# Side-chain replacements in a minibinder against a Planctomycetota acylphosphatase

The target was an acylphosphatase from Planctomycetota.

Target sequence: MGESVFHPFATRQAQPYAGSDMERRQVTFQGSVQGVGFRATARTIARGHPVTGWVRNQPDRSVLLEVQGEKSAVDAYLADLRTEMGRLVRAEHAIPSRIDPDEAGFEIRY

Starting binder sequence: MSELERFLKEAGIDAFSYFAKERMEEGEKDITPSRLRRAYRIRVEAVKEDDDYNEEQKRAMIEMLRYILRYFLRELRRRRR

The predicted pose of the binder on its target:
């Protein structure tokens, strides 16, 4: 028997917009954000959210983070991170970034 | 600022202290022992995974986090009396 038989999800392939609203944000965090476990905390929190991305210290003492997933997942992740970091973050600036469809996991970059 | 507050900031522990203090100062119900323990666990795991610190430093940081957790758990119990 071939596998050409459609599956419930395959027969609904004409709805790519419902499963293709992935987004990516590049977020710069400023404040007392280096030397405080920010990167490791960001990775730890990411394990509880359906997102991928990375986080890195910047030479100007800011932290740069990219995160991708469905909008609601990215929103929930960033809200959780803000809650845990609190007033250590004095400013947060986000811009859209290009989706990386092959990305897996959430990494600390150096 | 107090010497303790300066030390906690320099040791990277201020985020947990700030989280707990802010929630308790708002005087509202949703700060619970389980919420404090969750915030503590997140930060302990972050310390364990942070390659910027050696094992002696990690141990010291985790001990400070535990001290702070115990302090705020005691404050919660006092407020609920």
């Amino acid at each position: 028997m071939g596998e050409s038989v459609f599956h419930p999800f395959a027969t609904r392939q004409a709805q790519p917009y419902a499963g293709s609203d992935m987004e990516r944000r590049q977020v710069t965090f400023q404040g007392s954000v280096q030397g405080v476990g920010f990167r490791a905390t960001a990775r730890t929190i990411a394990r509880g959210h359906p997102v991928t991305g990375w986080v890195r210290n910047q030479p100007d003492r800011s932290v740069l983070l990219e995160v991708q997933g469905e909008k609601s997942a990215v929103d929930a992740y960033l809200a959780d991170l803000r809650t845990e970091m609190g007033r250590l973050v004095r400013a947060e600036h986000a811009i859209p970034s290009r989706i990386d469809p092959d990305e897996a996991g959430f990494e600390i970059r150096y | 600022m107090s010497e303790l507050e300066r030390f906690l900031k320099e040791a990277g522990i201020d985020a947990f202290s700030y989280f707990a203090k802010e929630r308790m100062e708002e005087g509202e119900k949703d700060i619970t022992p389980s919420r404090l323990r969750r915030a503590y666990r997140i930060r302990v795991e972050a310390v364990k995974e942070d390659d910027d610190y050696n094992e002696e430093q990690k141990r010291a940081m985790i001990e400070m986090l535990r001290y702070i957790l115990r302090y705020f758990l005691r404050e919660l119990r006092r407020r609920r009396r």

Nothing was measured here: every structure and every effect on binding came from computational prediction.

## Round 1

The binder received serine in place of Ala39, in its third helix. Alanine had no assignable contacts, since the starting design could not be placed reliably on the target. Through this replacement, predicted affinity rose.

Ser39 formed a hydrogen bond to the target's Glu84. Its hydroxyl probably gave the helix a polar anchor that a methyl group could not provide. This design became the baseline.

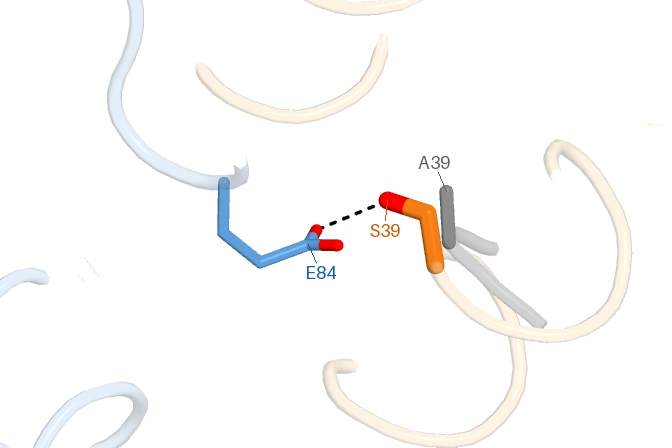
Serine in place of Ala39 near Glu84, with the old side chain gray, the new one orange and the target blue. The close-ups each come from a single predicted structure, whose polar contacts are dashed; the text follows the consensus of the predictions, so the two can differ.

## Round 2

Next came histidine in place of the binder's Arg43, which had formed a salt bridge with the target's Glu84 and a hydrogen bond to its backbone. The replacement tended to leave predicted binding alone.

His43 still hydrogen-bonded to Glu84. Elsewhere, the binder's Ala15, Asp50 and Asp52 gained contacts with the target's Met85, Ala40 and Arg39, respectively, while Ile42 lost the target's Thr44. The retained polar link and these gains may have offset the missing salt bridge. The baseline kept arginine.

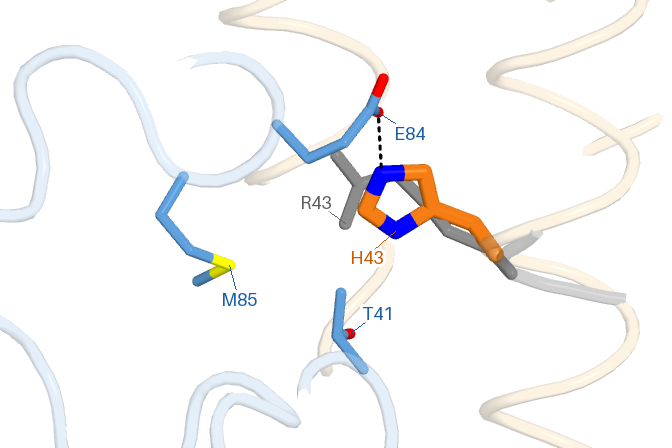
Histidine in place of Arg43, with the target's Thr41, Glu84 and Met85.

## Round 3

Arginine in place of Ser39 and tyrosine in place of Ile42 were examined together. The binder's serine had bonded to the target's Glu84, and its isoleucine had rested against Thr44, Ile45 and Glu84. The pair severely impaired predicted binding.

No dependable binding arrangement remained. Both new side chains were much larger and may have crowded the helices apart, though their effects could not be separated. Neither was kept.

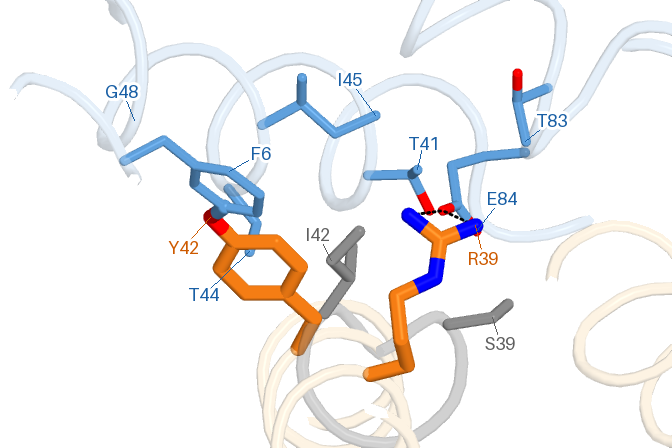
Arginine in place of Ser39 and tyrosine in place of Ile42, with target residues including Thr44, Ile45 and Glu84.

## Round 4

Two changes were made to the binder: alanine in place of Tyr18 and valine in place of Ile42. Tyr18, in the second helix, had lain against the target's Leu88, and Ile42 against Thr44, Ile45 and Glu84. The predicted outcome was a decline in binding.

The binder's position became uncertain. Both replacements removed nonpolar surface, so either could have loosened the fit. The baseline stood.

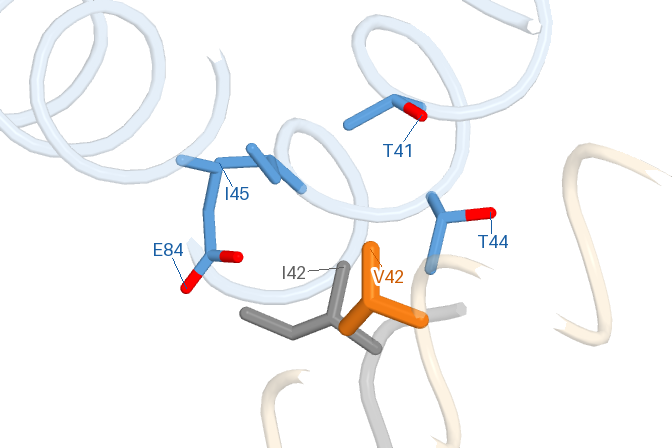
Valine in place of Ile42, with the target's Thr41, Thr44, Ile45 and Glu84.

## Round 5

The binder was modified with glutamate in place of Ile42 and lysine in place of Glu49. Ile42 had occupied the patch around the target's Ile45, while Glu49 had paired with the target's Arg47 and made a backbone hydrogen bond with its Arg43. Predicted affinity fell sharply.

The complex could not be modelled with confidence. Like charges were a plausible cause, with Glu42 facing the target's Glu84 and Lys49 facing its Arg47. The pair was discarded.

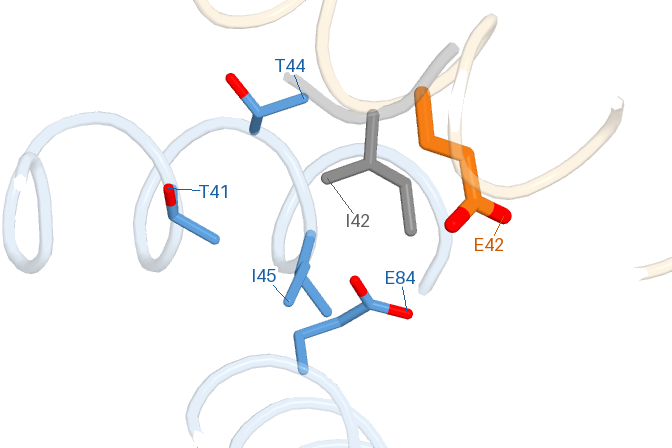
Glutamate in place of Ile42, laid onto the earlier pose beside the target's Thr44, Ile45 and Glu84.

## Round 6

Valine in place of Ala11 altered the binder's first helix, where alanine had only grazed the target's Val36 and Gly37. This left computed binding about where it was.

Val11 merely brushed the target's Gly35, suggesting that the position was too peripheral for a little extra bulk to matter. Alanine stayed.

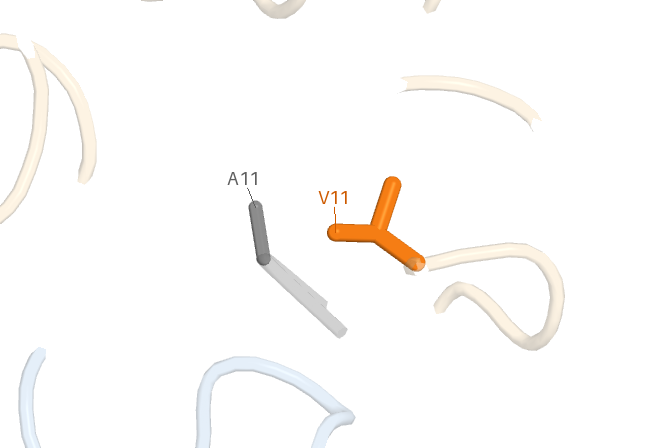
Valine in place of Ala11, with the old binder laid onto the new pose and no target residue near enough to draw.

## Round 7

This round examined methionine in place of Ile42 and serine in place of Ala46. The binder's Ile42 had sat against the target's Thr44, Ile45 and Glu84; Ala46 had met Ala40 and made a backbone hydrogen bond with Thr44. Modelled binding was badly impaired.

The binder no longer settled reliably on the target. Methionine is nonpolar but unbranched, and serine adds a hydroxyl, so either might have upset a snug fit. Both were dropped.

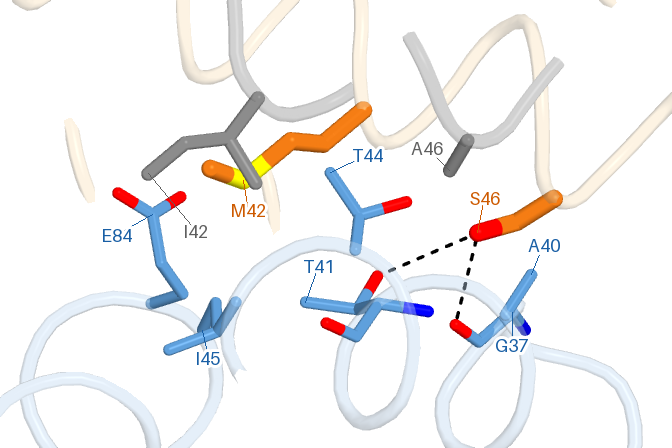
Methionine in place of Ile42 and serine in place of Ala46, with target residues including Ala40, Thr44, Ile45 and Glu84.

## Round 8

The changes were leucine in place of Phe19 and aspartate in place of Glu49. The binder's Phe19 had leaned on the target's Thr83, and Glu49 had engaged the target's Arg43 and Arg47. The predicted outcome was an improvement.

Leu19 lay against Glu84 instead. Asp49 kept the backbone hydrogen bond and the Arg47 salt bridge, with less packing. The binder's Tyr18 lost the target's Leu88, and its Arg23 lost a hydrogen bond to the Thr83 backbone. These contacts did not explain the gain, though smaller side chains may have seated better. Both entered the baseline.

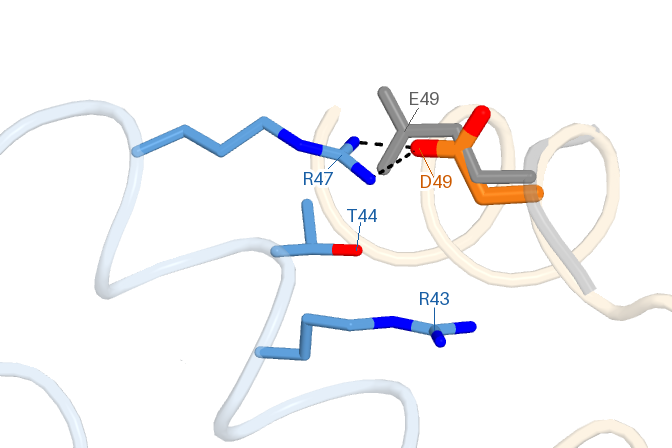
Aspartate in place of Glu49, with the target's Arg43, Thr44 and Arg47.

## Round 9

The binder took asparagine in place of Arg35 and aspartate in place of Ala46. Arg35 had formed a salt bridge with the target's Glu84, and Ala46 had nestled against its Ala40. With these replacements, predicted affinity dropped steeply.

No trustworthy placement emerged. Pressing a carboxylate into a close nonpolar contact was a likely cost, although the lost salt bridge could also have contributed. The baseline was unchanged.

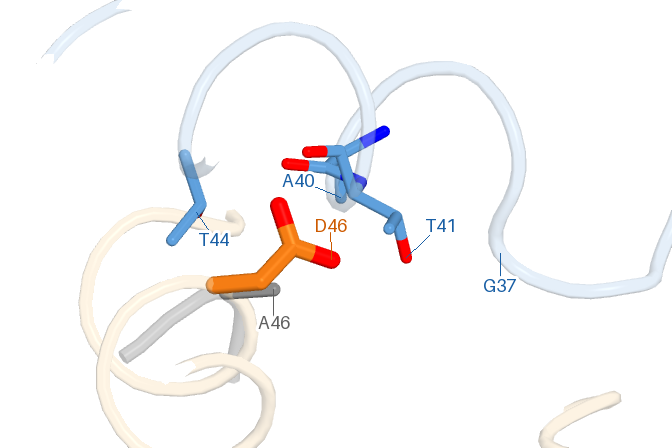
Aspartate in place of Ala46, laid onto the earlier pose beside the target's Gly37, Ala40, Thr41 and Thr44.

## Round 10

Methionine in place of the binder's Arg43 was considered alone. Arginine had held both the side chain and the backbone of the target's Glu84. The replacement greatly worsened predicted binding.

The binding arrangement became unreliable. Methionine is long but cannot donate a side-chain hydrogen bond. Since histidine had been tolerated, a polar link to Glu84 seemed to matter more than length or a full positive charge. Arginine was retained.

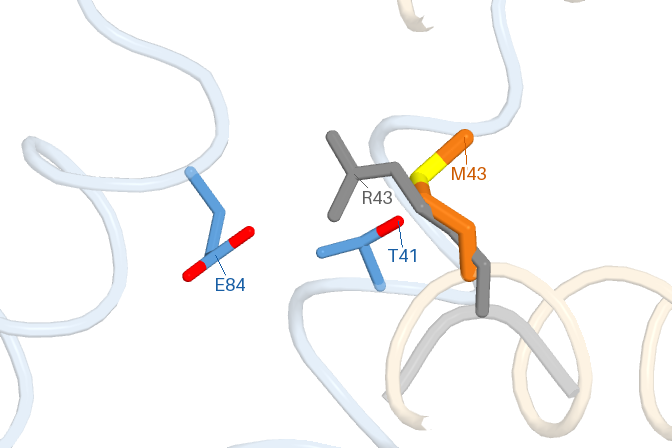
Methionine in place of Arg43, with the target's Thr41 and Glu84.

## Round 11

Proline in place of Ala46 and valine in place of Asp49 were tested as a pair. The binder's alanine had touched the target's Ala40, and its aspartate had engaged the target's Arg43 and Arg47. Predicted binding was heavily impaired.

The binder could not be positioned with any certainty. Proline may have distorted the third helix, and valine could not form the Arg47 salt bridge. Neither was carried forward.

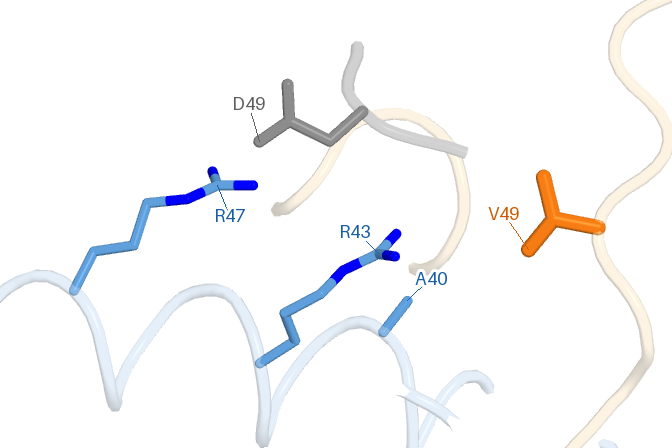
Valine in place of Asp49, laid onto the earlier pose beside the target's Ala40, Arg43 and Arg47.

## Round 12

The binder was given glutamine in place of Glu10 and aspartate in place of Arg38. Glu10 had skimmed the target's loop from Gly35 to Gly37, whereas Arg38 had formed salt bridges with its Asp80 and Glu84. The computed outcome was a decline in binding.

Gln10 still brushed Gly35 and Val36, but Asp38 found no lasting partner. The charge reversal beside acidic target residues was the likelier cause. The baseline stood.

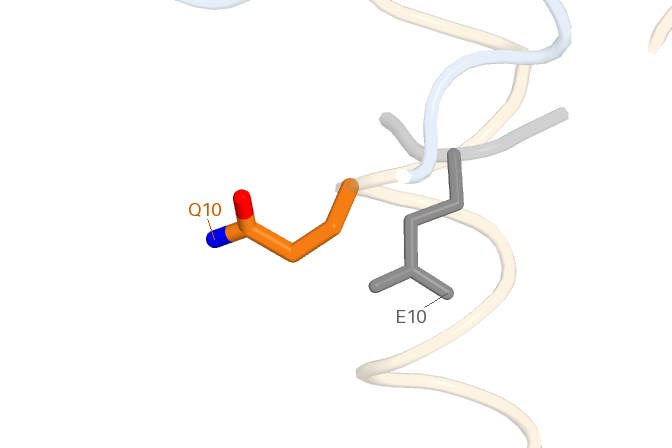
Glutamine in place of Glu10, with the old binder laid onto the new pose and no target residue within drawing range.

## Round 13

The binder was modified with asparagine in place of Ile42 and glutamine in place of Ala46. The old residues had lain against the target's helix, Ile42 at Thr44 and Ile45 and Ala46 at Ala40, with Ile42 also reaching Glu84. Predicted affinity fell a long way.

Contacts could not be assigned reliably. Polar amides probably suited this close packing poorly, though neither was tested alone. Both were set aside.

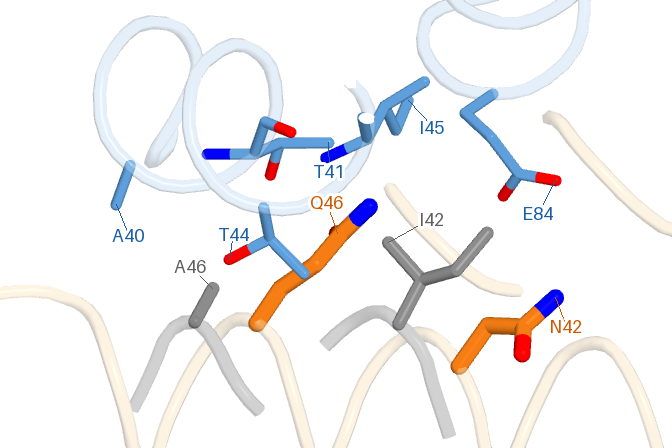
Asparagine in place of Ile42 and glutamine in place of Ala46, laid onto the earlier pose near the target's Ala40, Thr44, Ile45 and Glu84.

## Round 14

Leucine in place of Ala15 enlarged a side chain in the binder's second helix that had only lightly met the target's Met85 and Leu88. It tended to worsen predicted binding.

Leu15 pressed against both residues, and the binder's Arg43 gained a hydrogen bond to the target's Thr41. The added contacts did not account for the decline; the extra bulk may have disturbed the overall fit. Alanine remained.

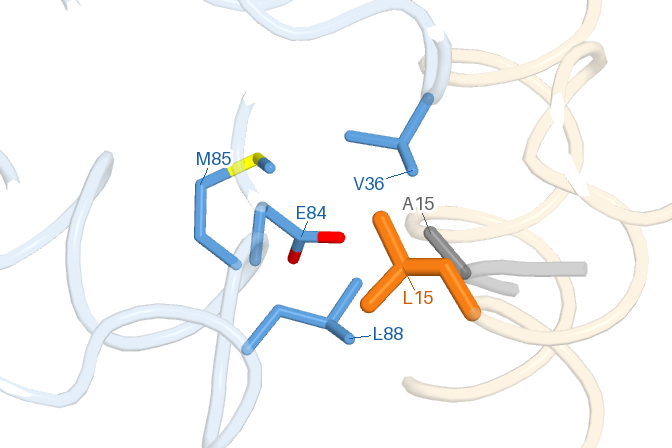
Leucine in place of Ala15, with the target's Val36, Glu84, Met85 and Leu88.

## Round 15

Glutamate in place of the binder's Arg38 was examined on its own. Arginine had paired with the target's Asp80 and Glu84. The replacement drastically impaired modelled binding.

No convincing arrangement survived. Attraction to the acidic patch had presumably turned into repulsion, consistent with the decline seen with aspartate in round 12. The baseline kept Arg38.

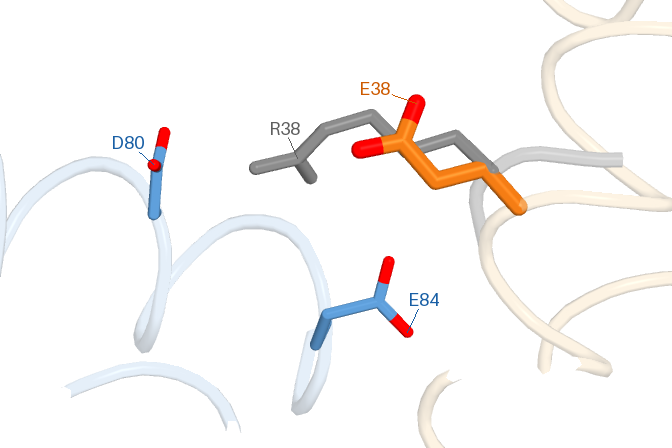
Glutamate in place of Arg38, with the target's Asp80 and Glu84.

## Round 16

The changes were glutamine in place of Tyr18 and asparagine in place of Asp50. The binder's Tyr18 had by then only glanced off the target's Arg87, and Asp50, in a loop, had just reached its Ala40. The predicted result was better binding.

Gln18 lightly touched the target's Leu88, and Asn50 the target's Arg43. Such faint contacts offered no clear explanation, and neither replacement could be credited alone. Both joined the baseline.

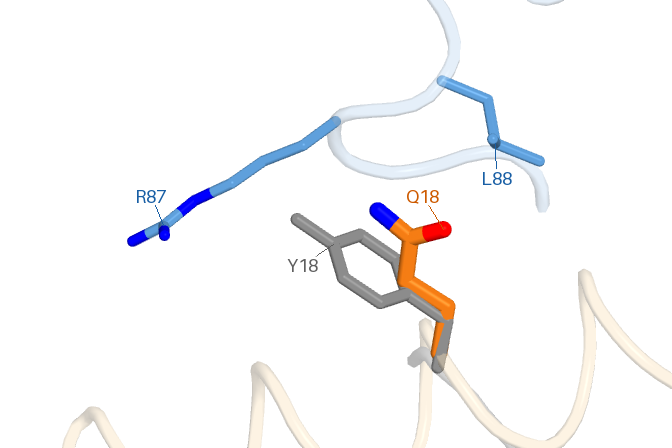
Glutamine in place of Tyr18, with the target's Arg87 and Leu88.

## Round 17

The binder received proline in place of Ala11 and alanine in place of Leu19. Ala11 had no persistent target contact, while Leu19 had rested on the target's Glu84. Through this pair, predicted affinity fell markedly.

Pro11 met the target's Val36, but Ala19 scarcely reached Glu84. The binder's Glu10 and Ile42 also lost the target's Gly35 and Thr44, respectively. Lost packing at position 19, or strain from proline in the first helix, could have been responsible. The pair was discarded.

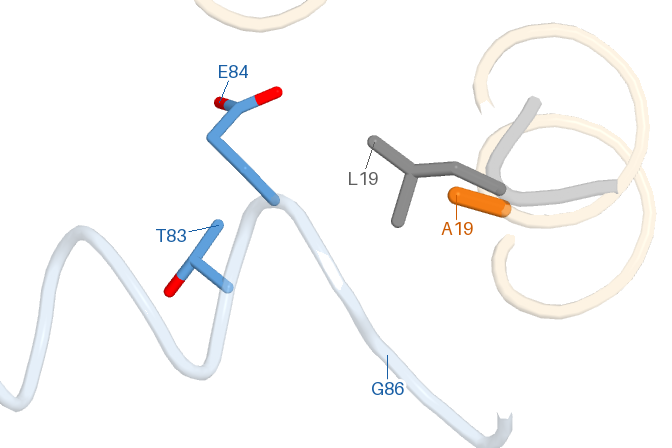
Alanine in place of Leu19, with the target's Thr83, Glu84 and Gly86.

## Round 18

Glutamate in place of Arg35 was combined with tryptophan in place of Tyr53, a loop residue. In the baseline, neither binder residue kept a regular contact with the target. The pair improved predicted binding.

Glu35 made no lasting contact, but Trp53 lay against the target's Val36 and Gly37, and the binder shifted. Its Ala15, Leu19 and Ala46 gained the target's Leu88, Thr83 and Thr41, respectively. Its Glu10 lost Gly35, Ile42 lost Thr44, and Arg38 lost the salt bridge to Glu84. The broad indole ring covering the target's loop was a plausible cause, although it was not isolated. Both replacements were kept.

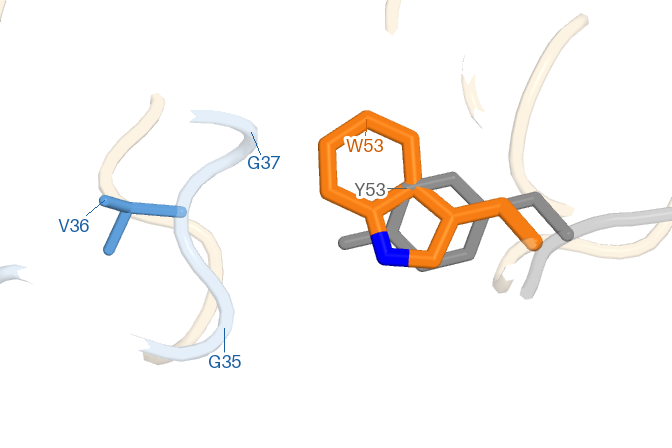
Tryptophan in place of Tyr53, with the old binder laid onto the new pose beside the target's Gly35, Val36 and Gly37.

## What the predictions favored

The design from round 18 was the best overall, with a confidently modelled interface and far better predicted binding than the start. It carried the replacements Gln18, Leu19, Glu35, Ser39, Asp49, Asn50 and Trp53.

Final binder sequence: MSELERFLKEAGIDAFSQLAKERMEEGEKDITPSELRRSYRIRVEAVKDNDDWNEEQKRAMIEMLRYILRYFLRELRRRRR

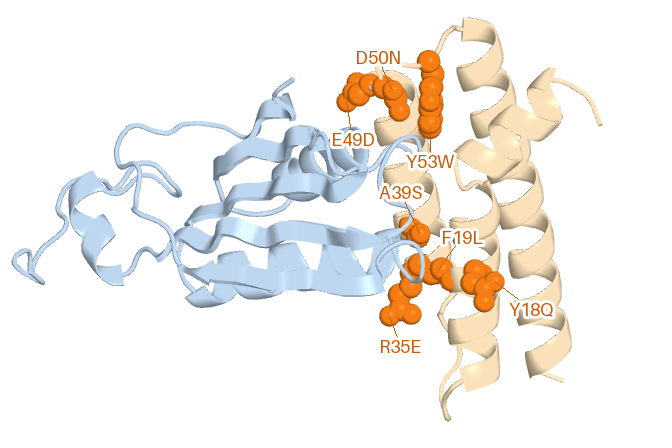
The final complex, with the target pale blue, the binder pale orange and side chains that differ from the start as orange spheres.

The predictions favored hydrogen-bond donors and positive charge opposite the target's Asp80 and Glu84. The binder's Arg38 paired with Asp80, while its Ser39 and Arg43 held Glu84. Single replacements supported serine over alanine at 39, and argued against glutamate at 38 and methionine at 43, where histidine was tolerated. The target's basic residues were matched by acids, Arg47 by Asp49, Arg39 by Asp52 and Arg87 by Glu22, though the latter two pairings were never tested directly.

Nonpolar contacts appeared to depend on size and shape. The favored design set Ile42 against the target's Ile45 and Glu84, the small Ala46 against Ala40 and Thr41, Leu19 against Thr83 and Glu84, and Trp53 over Val36 and Gly37. Every variant altering Ile42 or Ala46 was predicted to bind worse, although each carried a second replacement. Near the target's Leu88, alanine was preferred to leucine at binder position 15, despite leucine's fuller contact.

Overall, the predictions counselled against like charges facing each other, polar or bulky groups in the snug helix contact, and proline within the binder's helices.